# Shaping a nanobody interface with an ArsR family regulator

The target is a DNA-binding transcriptional regulator of the ArsR family, from Pseudomonadota.

Target sequence: MSFDAQRSLTGRQVDEAAGMFSALADPQRLRLLILLAGREASVTELAEAQGEKLSTVSVRLKVLHAARLVGRRREGKSILYHLADDHVLALVASAVEHACENH

Starting nanobody, numbered sequentially rather than by an antibody scheme: QVQLVESGGGLVQPGGSLRLSCAASGFTFRYSIMTWVRQAPGKGPEWIAVINPFTVEDRTDSTKGRFTISRDNAKNTLYLQMTSLKPEDTALYYCAKIEVRPYRLDYRGPGTQVTVSS

Folding the sequences together gives this model.
Amino acid sequence: MSFDAQRSLTGRQVDEAAGMFSALADPQRLRLLILLAGREASVTELAEAQGEKLSTVSVRLKVLHAARLVGRRREGKSILYHLADDHVLALVASAVEHACENH
Amino acid sequence: QVQLVESGGGLVQPGGSLRLSCAASGFTFRYSIMTWVRQAPGKGPEWIAVINPFTVEDRTDSTKGRFTISRDNAKNTLYLQMTSLKPEDTALYYCAKIEVRPYRLDYRGPGTQVTVSS
Repeated sequence: MSFDAQRSLTGRQVDEAAGMFSALADPQRLRLLILLAGREASVTELAEAQGEKLSTVSVRLKVLHAARLVGRRREGKSILYHLADDHVLALVASAVEHACENH
Repeated sequence: QVQLVESGGGLVQPGGSLRLSCAASGFTFRYSIMTWVRQAPGKGPEWIAVINPFTVEDRTDSTKGRFTISRDNAKNTLYLQMTSLKPEDTALYYCAKIEVRPYRLDYRGPGTQVTVSS
């Protein structure tokens, strides 16, 4: 059973889950999540890793944050992004694993 | 719940090789972030390498190229293959599971002692 099948789901809960998948539907946002599986990172570090402007990566992070796929914390003067929790790690890892299976 | 148990330590001569194992249970191992850390007397903990579902990252230059982290998801086991061992590698080695929120070692094993001396 993939979920707790005996738990009743509301329409709002389904909409939230769908929003999480919609946020993952972009390869560059997915790459950010994969980078964050390696370590916490600032927008500057993530922009450098993607070879892109700070503003472009900042927008991607806002989408991921709104979808609850990433969190952030302050460390000194810096904001460090991280995966929201281990469930998000498992979600991304499972999706990538499935995509890499030989069909 | 989460349980990590290291093995494979011992006394080895300089230049020797050793493989450490870490048996894991109580979580979905294949999707986890795992690490090996060593602690020598009088020194702070040193992260050796991190393995996640996508990649491996060396975390210290002192072991880079000599130590290899790997995992066998079918056996729920993490490994550290050590080669070209030096007296400076003498330490307690332990594996740990890293939580992503916050990104830190939340669960660790009791460790296995590695002693490199003639």

None of these binders has been made or tested, so every structure and binding effect described here is a prediction.

## CDR2 and CDR3 at the target's helices and loops

The first mutant carries two swaps in CDR2, N52Y and R59Q, and predicted binding is greatly reduced. In the starting design, binder N52 rests against target A37. Binder R59 hydrogen-bonds to the backbone of target G38, although it also lies near the like charge of target R39. The mutant cannot be placed reliably on the target. A tyrosine may be too bulky beside A37, or the glutamine may fail to replace the hydrogen bond. The starting sequence remains the best design so far.

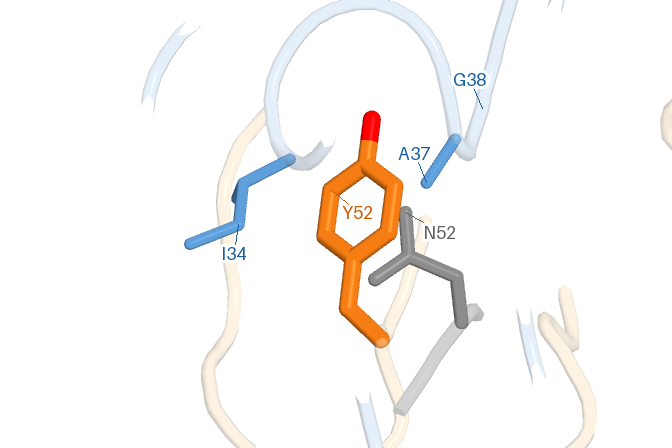
Binder swap N52Y beside target I34, A37 and G38, with the old side chain in gray, the new one in orange and target residues in blue. In every panel, a dashed line is a polar contact in that particular model; the text follows the consensus of the predictions, so the two can differ.

With E99D and V100R in CDR3, predicted affinity decreases. Binder E99 starts out close to another acid, target D86, and an aspartate keeps that negative charge. Binder V100 lies against target L83 and D85, where arginine substitutes a long, charged chain for a compact, nonpolar one. Crowding is a plausible cause, but there is no dependable model of this complex to confirm it, and both swaps are dropped.

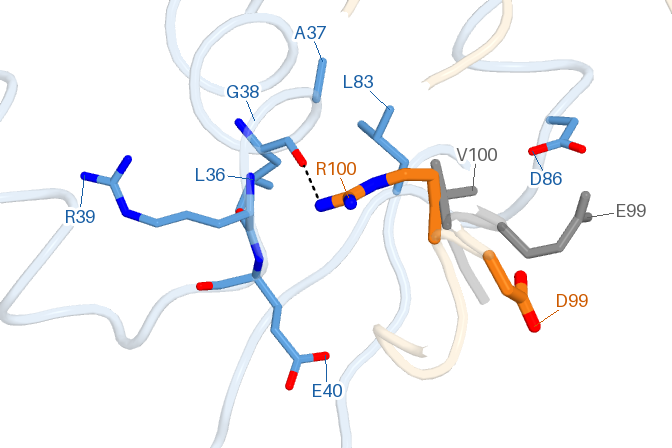
V100R and E99D near target L83, D86 and the stretch from L36 to E40.

Pairing P53I in CDR2 with I98Y in CDR3 is predicted to be very harmful. Binder P53 sits against L89 and A93 on a target helix, whereas binder I98 has no consistent contact with the target. Proline restricts its own backbone, so replacing it could alter the loop's shape as well as its fit. The mutant's binding geometry is uncertain, however, and the tyrosine could also disturb CDR3 from within.

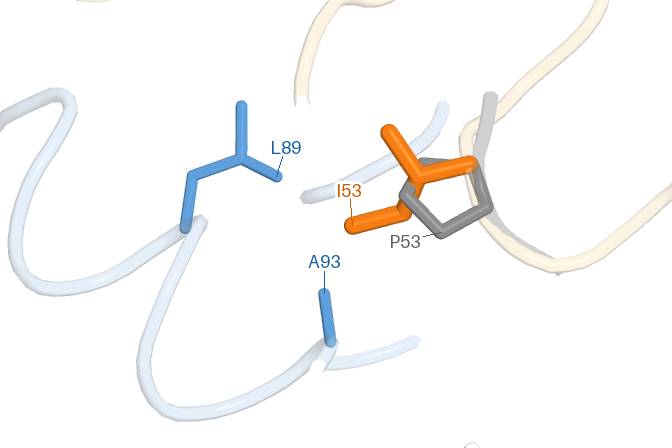
P53I next to target L89 and A93.

The next mutant makes the CDR3 swaps R101F and Y103W, and predicted binding is reduced. Originally, binder R101 leans on target H82 and A84, while binder Y103 lies along target G38, R39 and E40, with hydrogen bonds to G38 and E40. The new rings may not fit these surfaces, but no trustworthy arrangement emerges to show which one is at fault. Neither is kept.

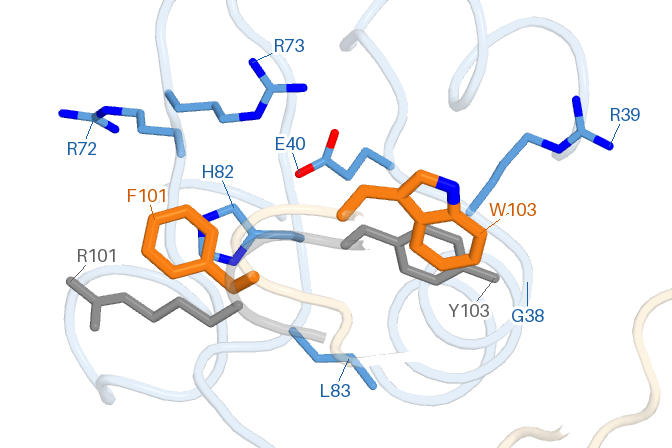
Y103W and R101F laid onto the earlier design's pose, near target G38, R39, E40, R73, H82 and L83.

When E99R and P102Y enter CDR3 together, predicted affinity increases. The arginine only grazes target D86, but it removes the acid that sat next to that negative charge. At binder position 102, a proline that just brushed target E40 gives way to a tyrosine lying against the target's strand residues R73 and H82. Either charge relief or the added ring contact could explain the gain.

The rest of the interface adjusts too. Binder V100 reaches target L89, and binder D106 comes near the like charge of target D86. The salt bridge from binder E57 to target R39 disappears, as do the hydrogen bonds from binder R59 to target G38 and from binder Y103 to target E40. Despite these losses, this mutant becomes the best design so far, and both swaps are carried forward.

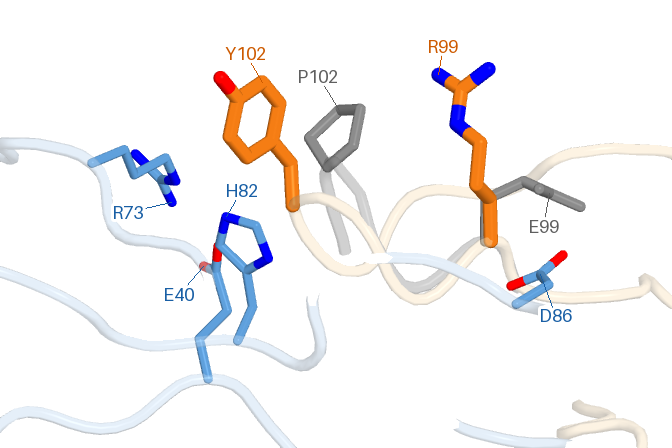
P102Y and E99R with target E40, R73, H82 and D86.

## The helical face from target L89 to E97

Y31R in CDR1 is combined with R101Y in CDR3, and predicted affinity decreases sharply. In the best design so far, binder Y31 covers target A90, A93 and S94 and hydrogen-bonds to S94 and E97. Binder R101 now only skims target H82, L83 and A84. The mutant has no well-defined position on the target. Loss of Y31 is the likelier cause, since its ring and hydroxyl suit this mix of small and polar residues, but the pair does not isolate it.

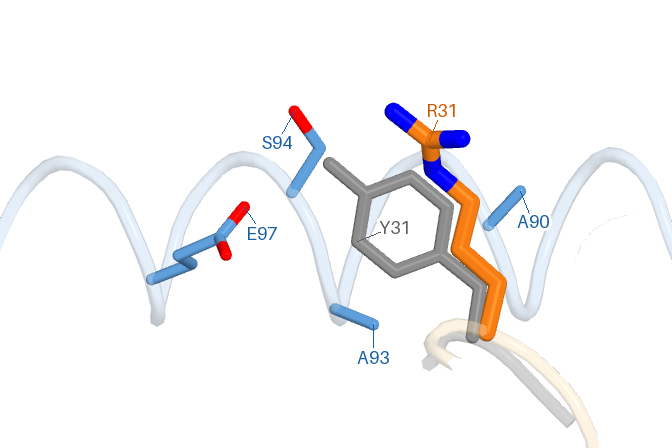
Y31R laid onto the earlier design's pose, beside target A90, A93, S94 and E97.

For Y31N together with the CDR2 swap P53M, predicted binding is strongly reduced. The short asparagine makes only glancing contact with target L89, A90 and A93, and it lacks the tyrosine's hydrogen bonds. The methionine touches target A93 and E97 but leaves L89.

Binder N52 gains a hydrogen bond to the backbone of target A37, yet binder I33, F54 and V100 lose contact with target A37, A93 and L89, respectively. Together the swaps appear to loosen a whole nonpolar patch.

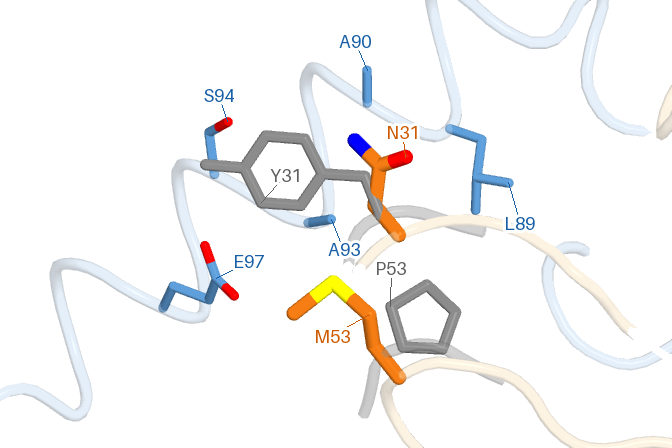
Y31N and P53M against target L89, A90, A93, S94 and E97.

On its own, the CDR2 swap F54Y is predicted to be harmful. Binder F54 nestles among target I34, A37, V92, A93 and V96, all nonpolar helix residues. Tyrosine keeps these contacts and adds a hydrogen bond to the backbone of A93, while binder R59 regains its bond to target G38. The contacts therefore do not explain the result. One possibility is that stripping water from a hydroxyl in this greasy site costs more than the new bond returns.

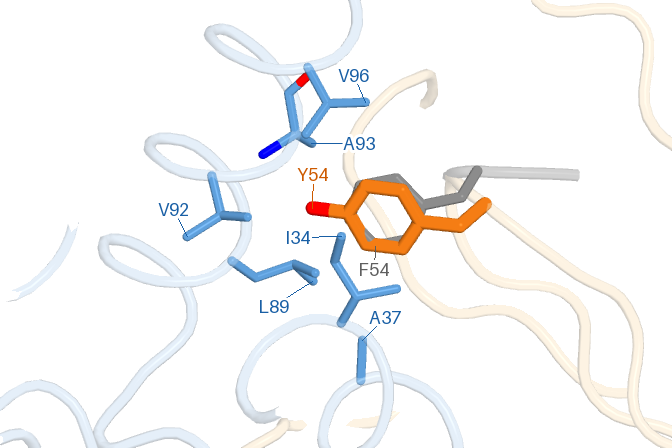
F54Y among target I34, A37, L89, V92, A93 and V96.

Another mutant joins R30Y in CDR1 with Y102L in CDR3, and its predicted affinity decreases by a wide margin. Binder R30 forms a salt bridge with target E97, which an uncharged tyrosine cannot reproduce. Binder Y102 offers target R73 and H82 a flat ring, which leucine lacks. The mutant yields no convincing complex, so either loss, or both, may be responsible.

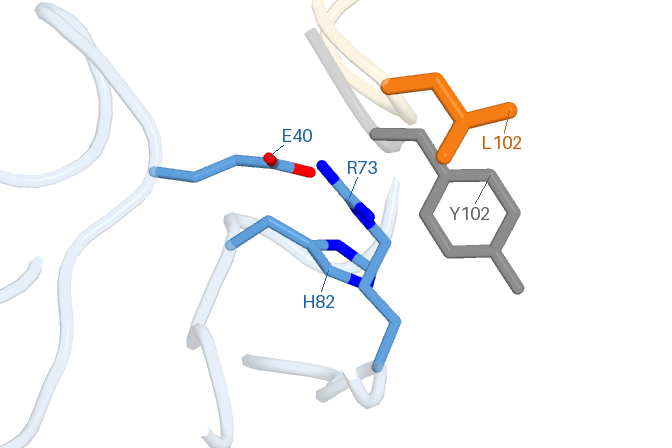
Y102L near target E40, R73 and H82.

With P53L alone in CDR2, predicted binding is reduced. Like methionine before it, leucine meets target A93 and E97 and gives up L89. Binder N52 picks up a hydrogen bond to the backbone of target A37, and binder E57 recovers its salt bridge with target R39, but these do not compensate. Isoleucine, methionine and leucine have now all appeared here in poorer mutants, which suggests that the compact, rigid proline suits this part of the helix. P53 stays.

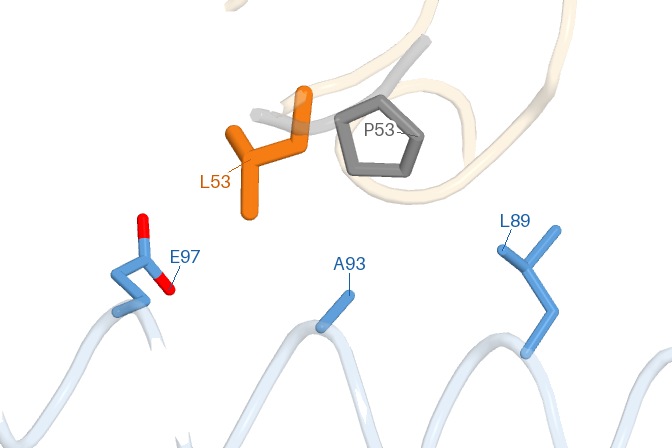
P53L beside target L89, A93 and E97.

## CDR3 along target H82 to D86

The CDR3 swap V100N is predicted to be harmful. In the best design so far, binder V100 touches target L83, D85, D86 and L89, and its backbone hydrogen-bonds to D86. Asparagine retains only D85, bonding to that residue's backbone. Elsewhere, binder Y102 comes away from target H82, binder I33 shifts from target A37 to G38, and binder N52 bonds to the backbone of A37. A polar amide seems a poor match for a site flanked by leucines.

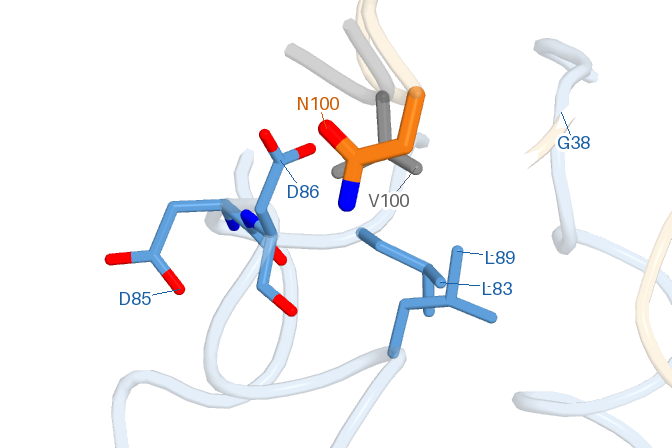
V100N with target G38, L83, D85, D86 and L89.

At the same position, V100A is predicted to be helpful. Alanine keeps the contacts with target L83, D85 and D86 and the backbone hydrogen bond to D86, although it does not reach L89. No new contact accounts for the gain. Considered alongside the arginine and asparagine mutants, it suggests that a small, nonpolar side chain lets the loop settle most comfortably. V100A joins E99R and P102Y in the best design so far.

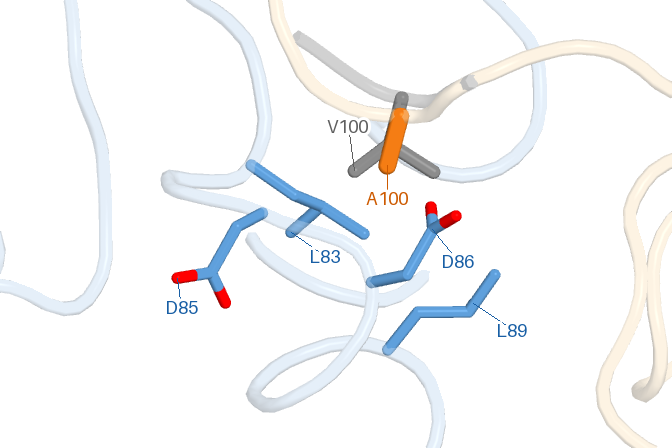
V100A with target L83, D85, D86 and L89.

One residue along, R101D reverses a charge, and predicted affinity decreases. The arginine makes only light contact with target H82 through D85. The aspartate lies against D85 and bonds to H82 through its own backbone. Binder A100 trades target D85 for L89, binder Y102 slips off target H82, and binder Y31 loses its hydrogen bond to target S94. An extra acid may be unwelcome near target D85 and D86, showing how a lightly engaged position can still matter.

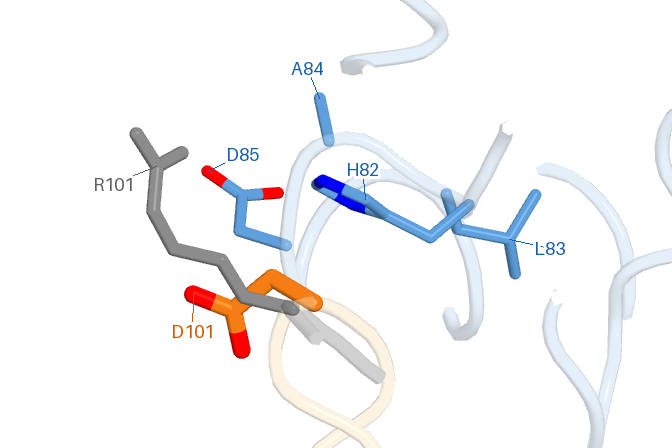
R101D alongside target H82, L83, A84 and D85.

When CDR3 takes R101I and Y103N together, predicted binding is reduced. The isoleucine settles against target H82. Binder Y103 had bonded to the backbone of target A37, G38 and R39; asparagine keeps the bonds to G38 and R39 but loses both the A37 bond and the contact with E40. Binder I33 gains target G38, and binder A100 gains target L89. The cost could come from removing either the positive charge or the aromatic ring, and neither swap is retained.

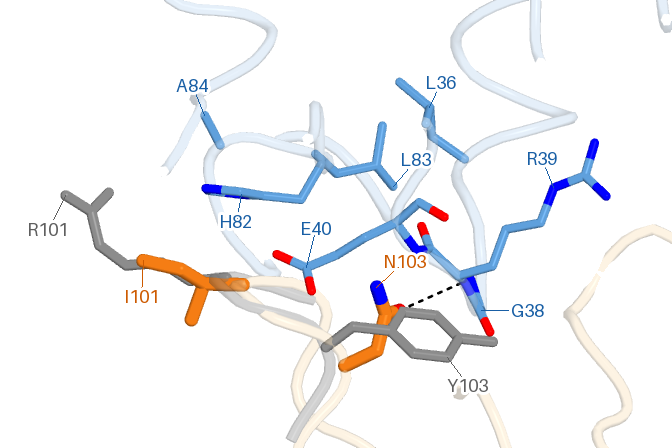
Y103N and R101I near target G38, R39, E40, H82, L83 and A84.

## Around target A37 and the edge at R73

In CDR2, the next mutant carries N52T, and predicted binding is improved. Threonine rests against target A37 just as asparagine did, so the contacts offer no clear explanation. Its short, branched side chain may fit the alanine more snugly or help steady the loop. A preference for small residues would also agree with the earlier mutant containing N52Y. N52T is added to the best design so far.

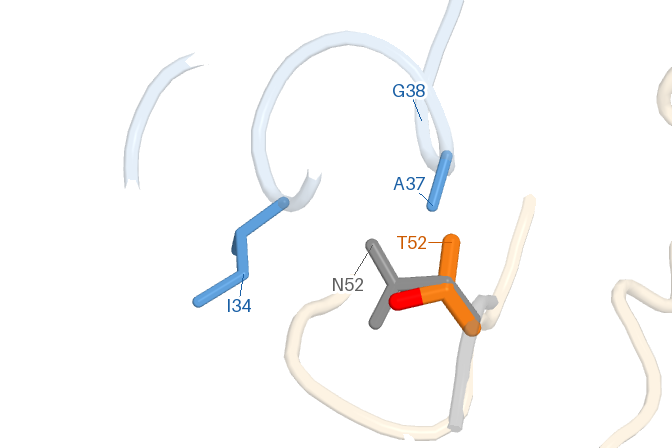
N52T beside target I34, A37 and G38.

With I33E in CDR1, predicted affinity decreases steeply. Binder I33 spans target A37 and L89. Glutamate still touches both and even hydrogen-bonds to the backbone of target G38, but it brings a charge between nonpolar residues, probably at a high cost in lost hydration. Other contacts give way as well: binder Y31 and Y102 lose their hydrogen bonds to target S94 and H82, respectively, and binder E57 leaves target G38.

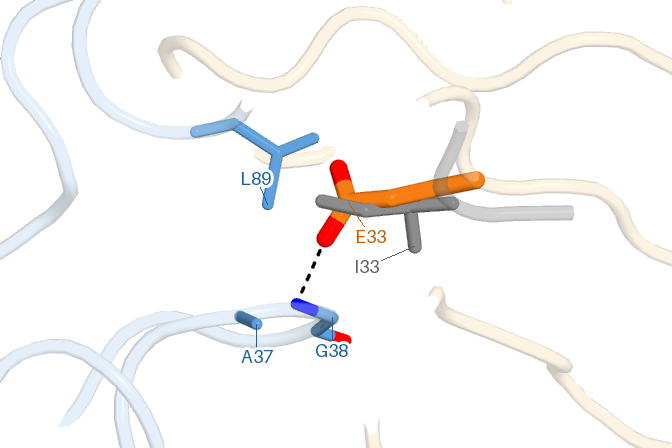
I33E with target A37, G38 and L89.

The CDR3 swap R104L leaves predicted binding essentially unchanged. Binder R104 sits near target R73, another positive charge, while leucine makes no lasting contact with the target. Removing an apparent repulsion brings no clear benefit here, perhaps because water screens the two flexible arginines. The best design so far keeps R104.

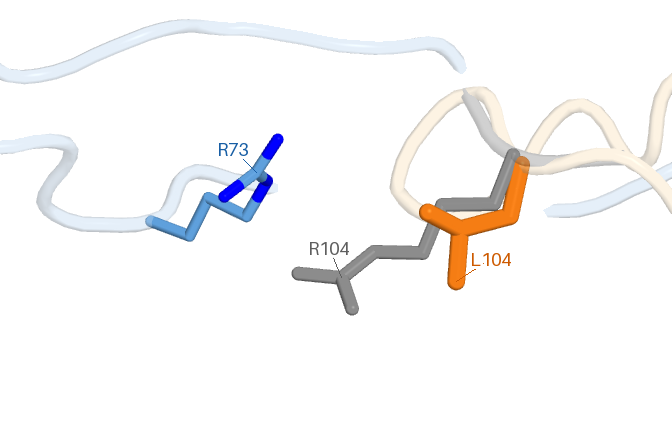
R104L near target R73.

Next door, Y103F is predicted to be harmless, though it offers no clear gain. Binder Y103 lies along target A37 through E40 and hydrogen-bonds to the backbone of A37 and G38. Phenylalanine loses those bonds and touches only G38 and R39. The hydroxyl therefore seems to add little overall, possibly because its bonds merely replace ones made with water. The swap is not carried forward.

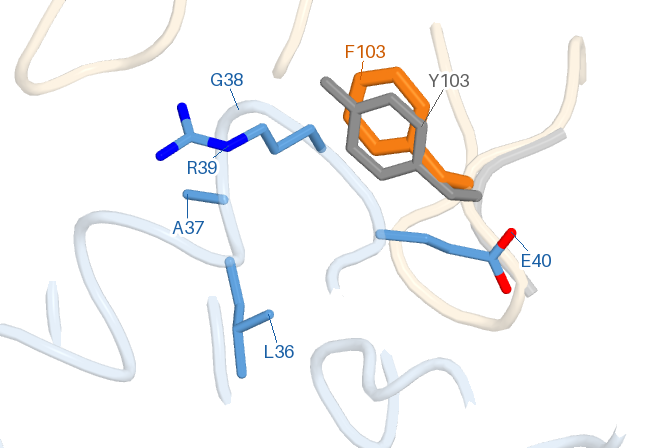
Y103F along target L36, A37, G38, R39 and E40.

When CDR2 receives F54N, predicted binding is greatly reduced. Of the target cluster of I34, A37, V92, A93 and V96, asparagine lies against only V96, and it adds a hydrogen bond to the backbone of A93. Binder I33 and T52 both lose target A37, and binder E57 loses target G38, although binder A100 gains target L89. Together with F54Y, this suggests that the site rewards a large, wholly nonpolar side chain more than a hydrogen bond.

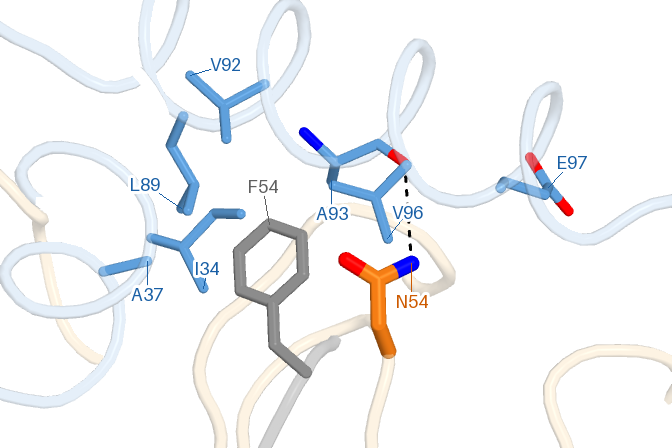
F54N among target I34, A37, L89, V92, A93, V96 and E97.

## The interface as a whole

The best design overall carries N52T, E99R, V100A and P102Y. Its predicted binding is greatly improved over that of the starting nanobody, and its interface is modelled with confidence.

Final sequence: QVQLVESGGGLVQPGGSLRLSCAASGFTFRYSIMTWVRQAPGKGPEWIAVITPFTVEDRTDSTKGRFTISRDNAKNTLYLQMTSLKPEDTALYYCAKIRARYYRLDYRGPGTQVTVSS

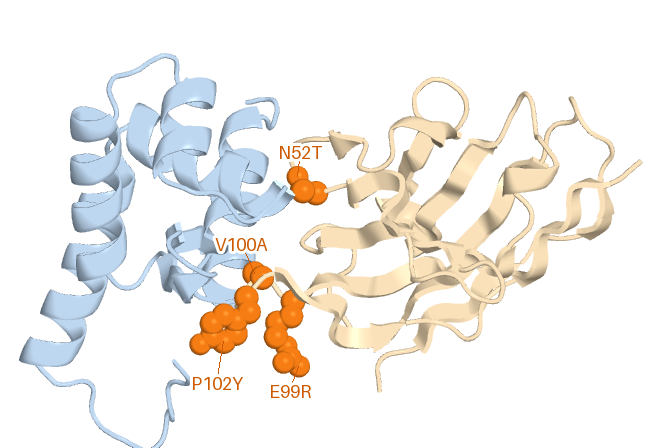
The whole final complex, with the target in pale blue, the binder in pale orange and the side chains that differ from the start as orange spheres.

On the target's helices, the predictions favor a closely fitted nonpolar surface. Binder F54 fills the cluster around target I34, V92 and V96, binder I33 spans target A37 and L89, and binder P53 sits against target L89 and A93. A compact threonine is preferred at binder position 52. Binder Y31 and R30 engage target E97 through a hydrogen bond and a salt bridge, and both look worth keeping, although each was changed only alongside another swap.

In CDR3, the predictions favor a small alanine at position 100, with its backbone bonded to target D86, which also forms a salt bridge with binder K97. Arginine at 99 and tyrosine at 102 are favored as a pair, removing an acid beside target D86 and laying a ring against target R73 and H82. Either tyrosine or phenylalanine serves at binder position 103, and position 104 accepts leucine as readily as arginine.

The predictions argue against polar groups at binder position 54, an acid at 33 or 101, asparagine at 100, and larger replacements for proline at 53. Several of those swaps add a hydrogen bond while predicted affinity decreases, so on this target a new polar contact is a poor reason to disturb a good nonpolar fit.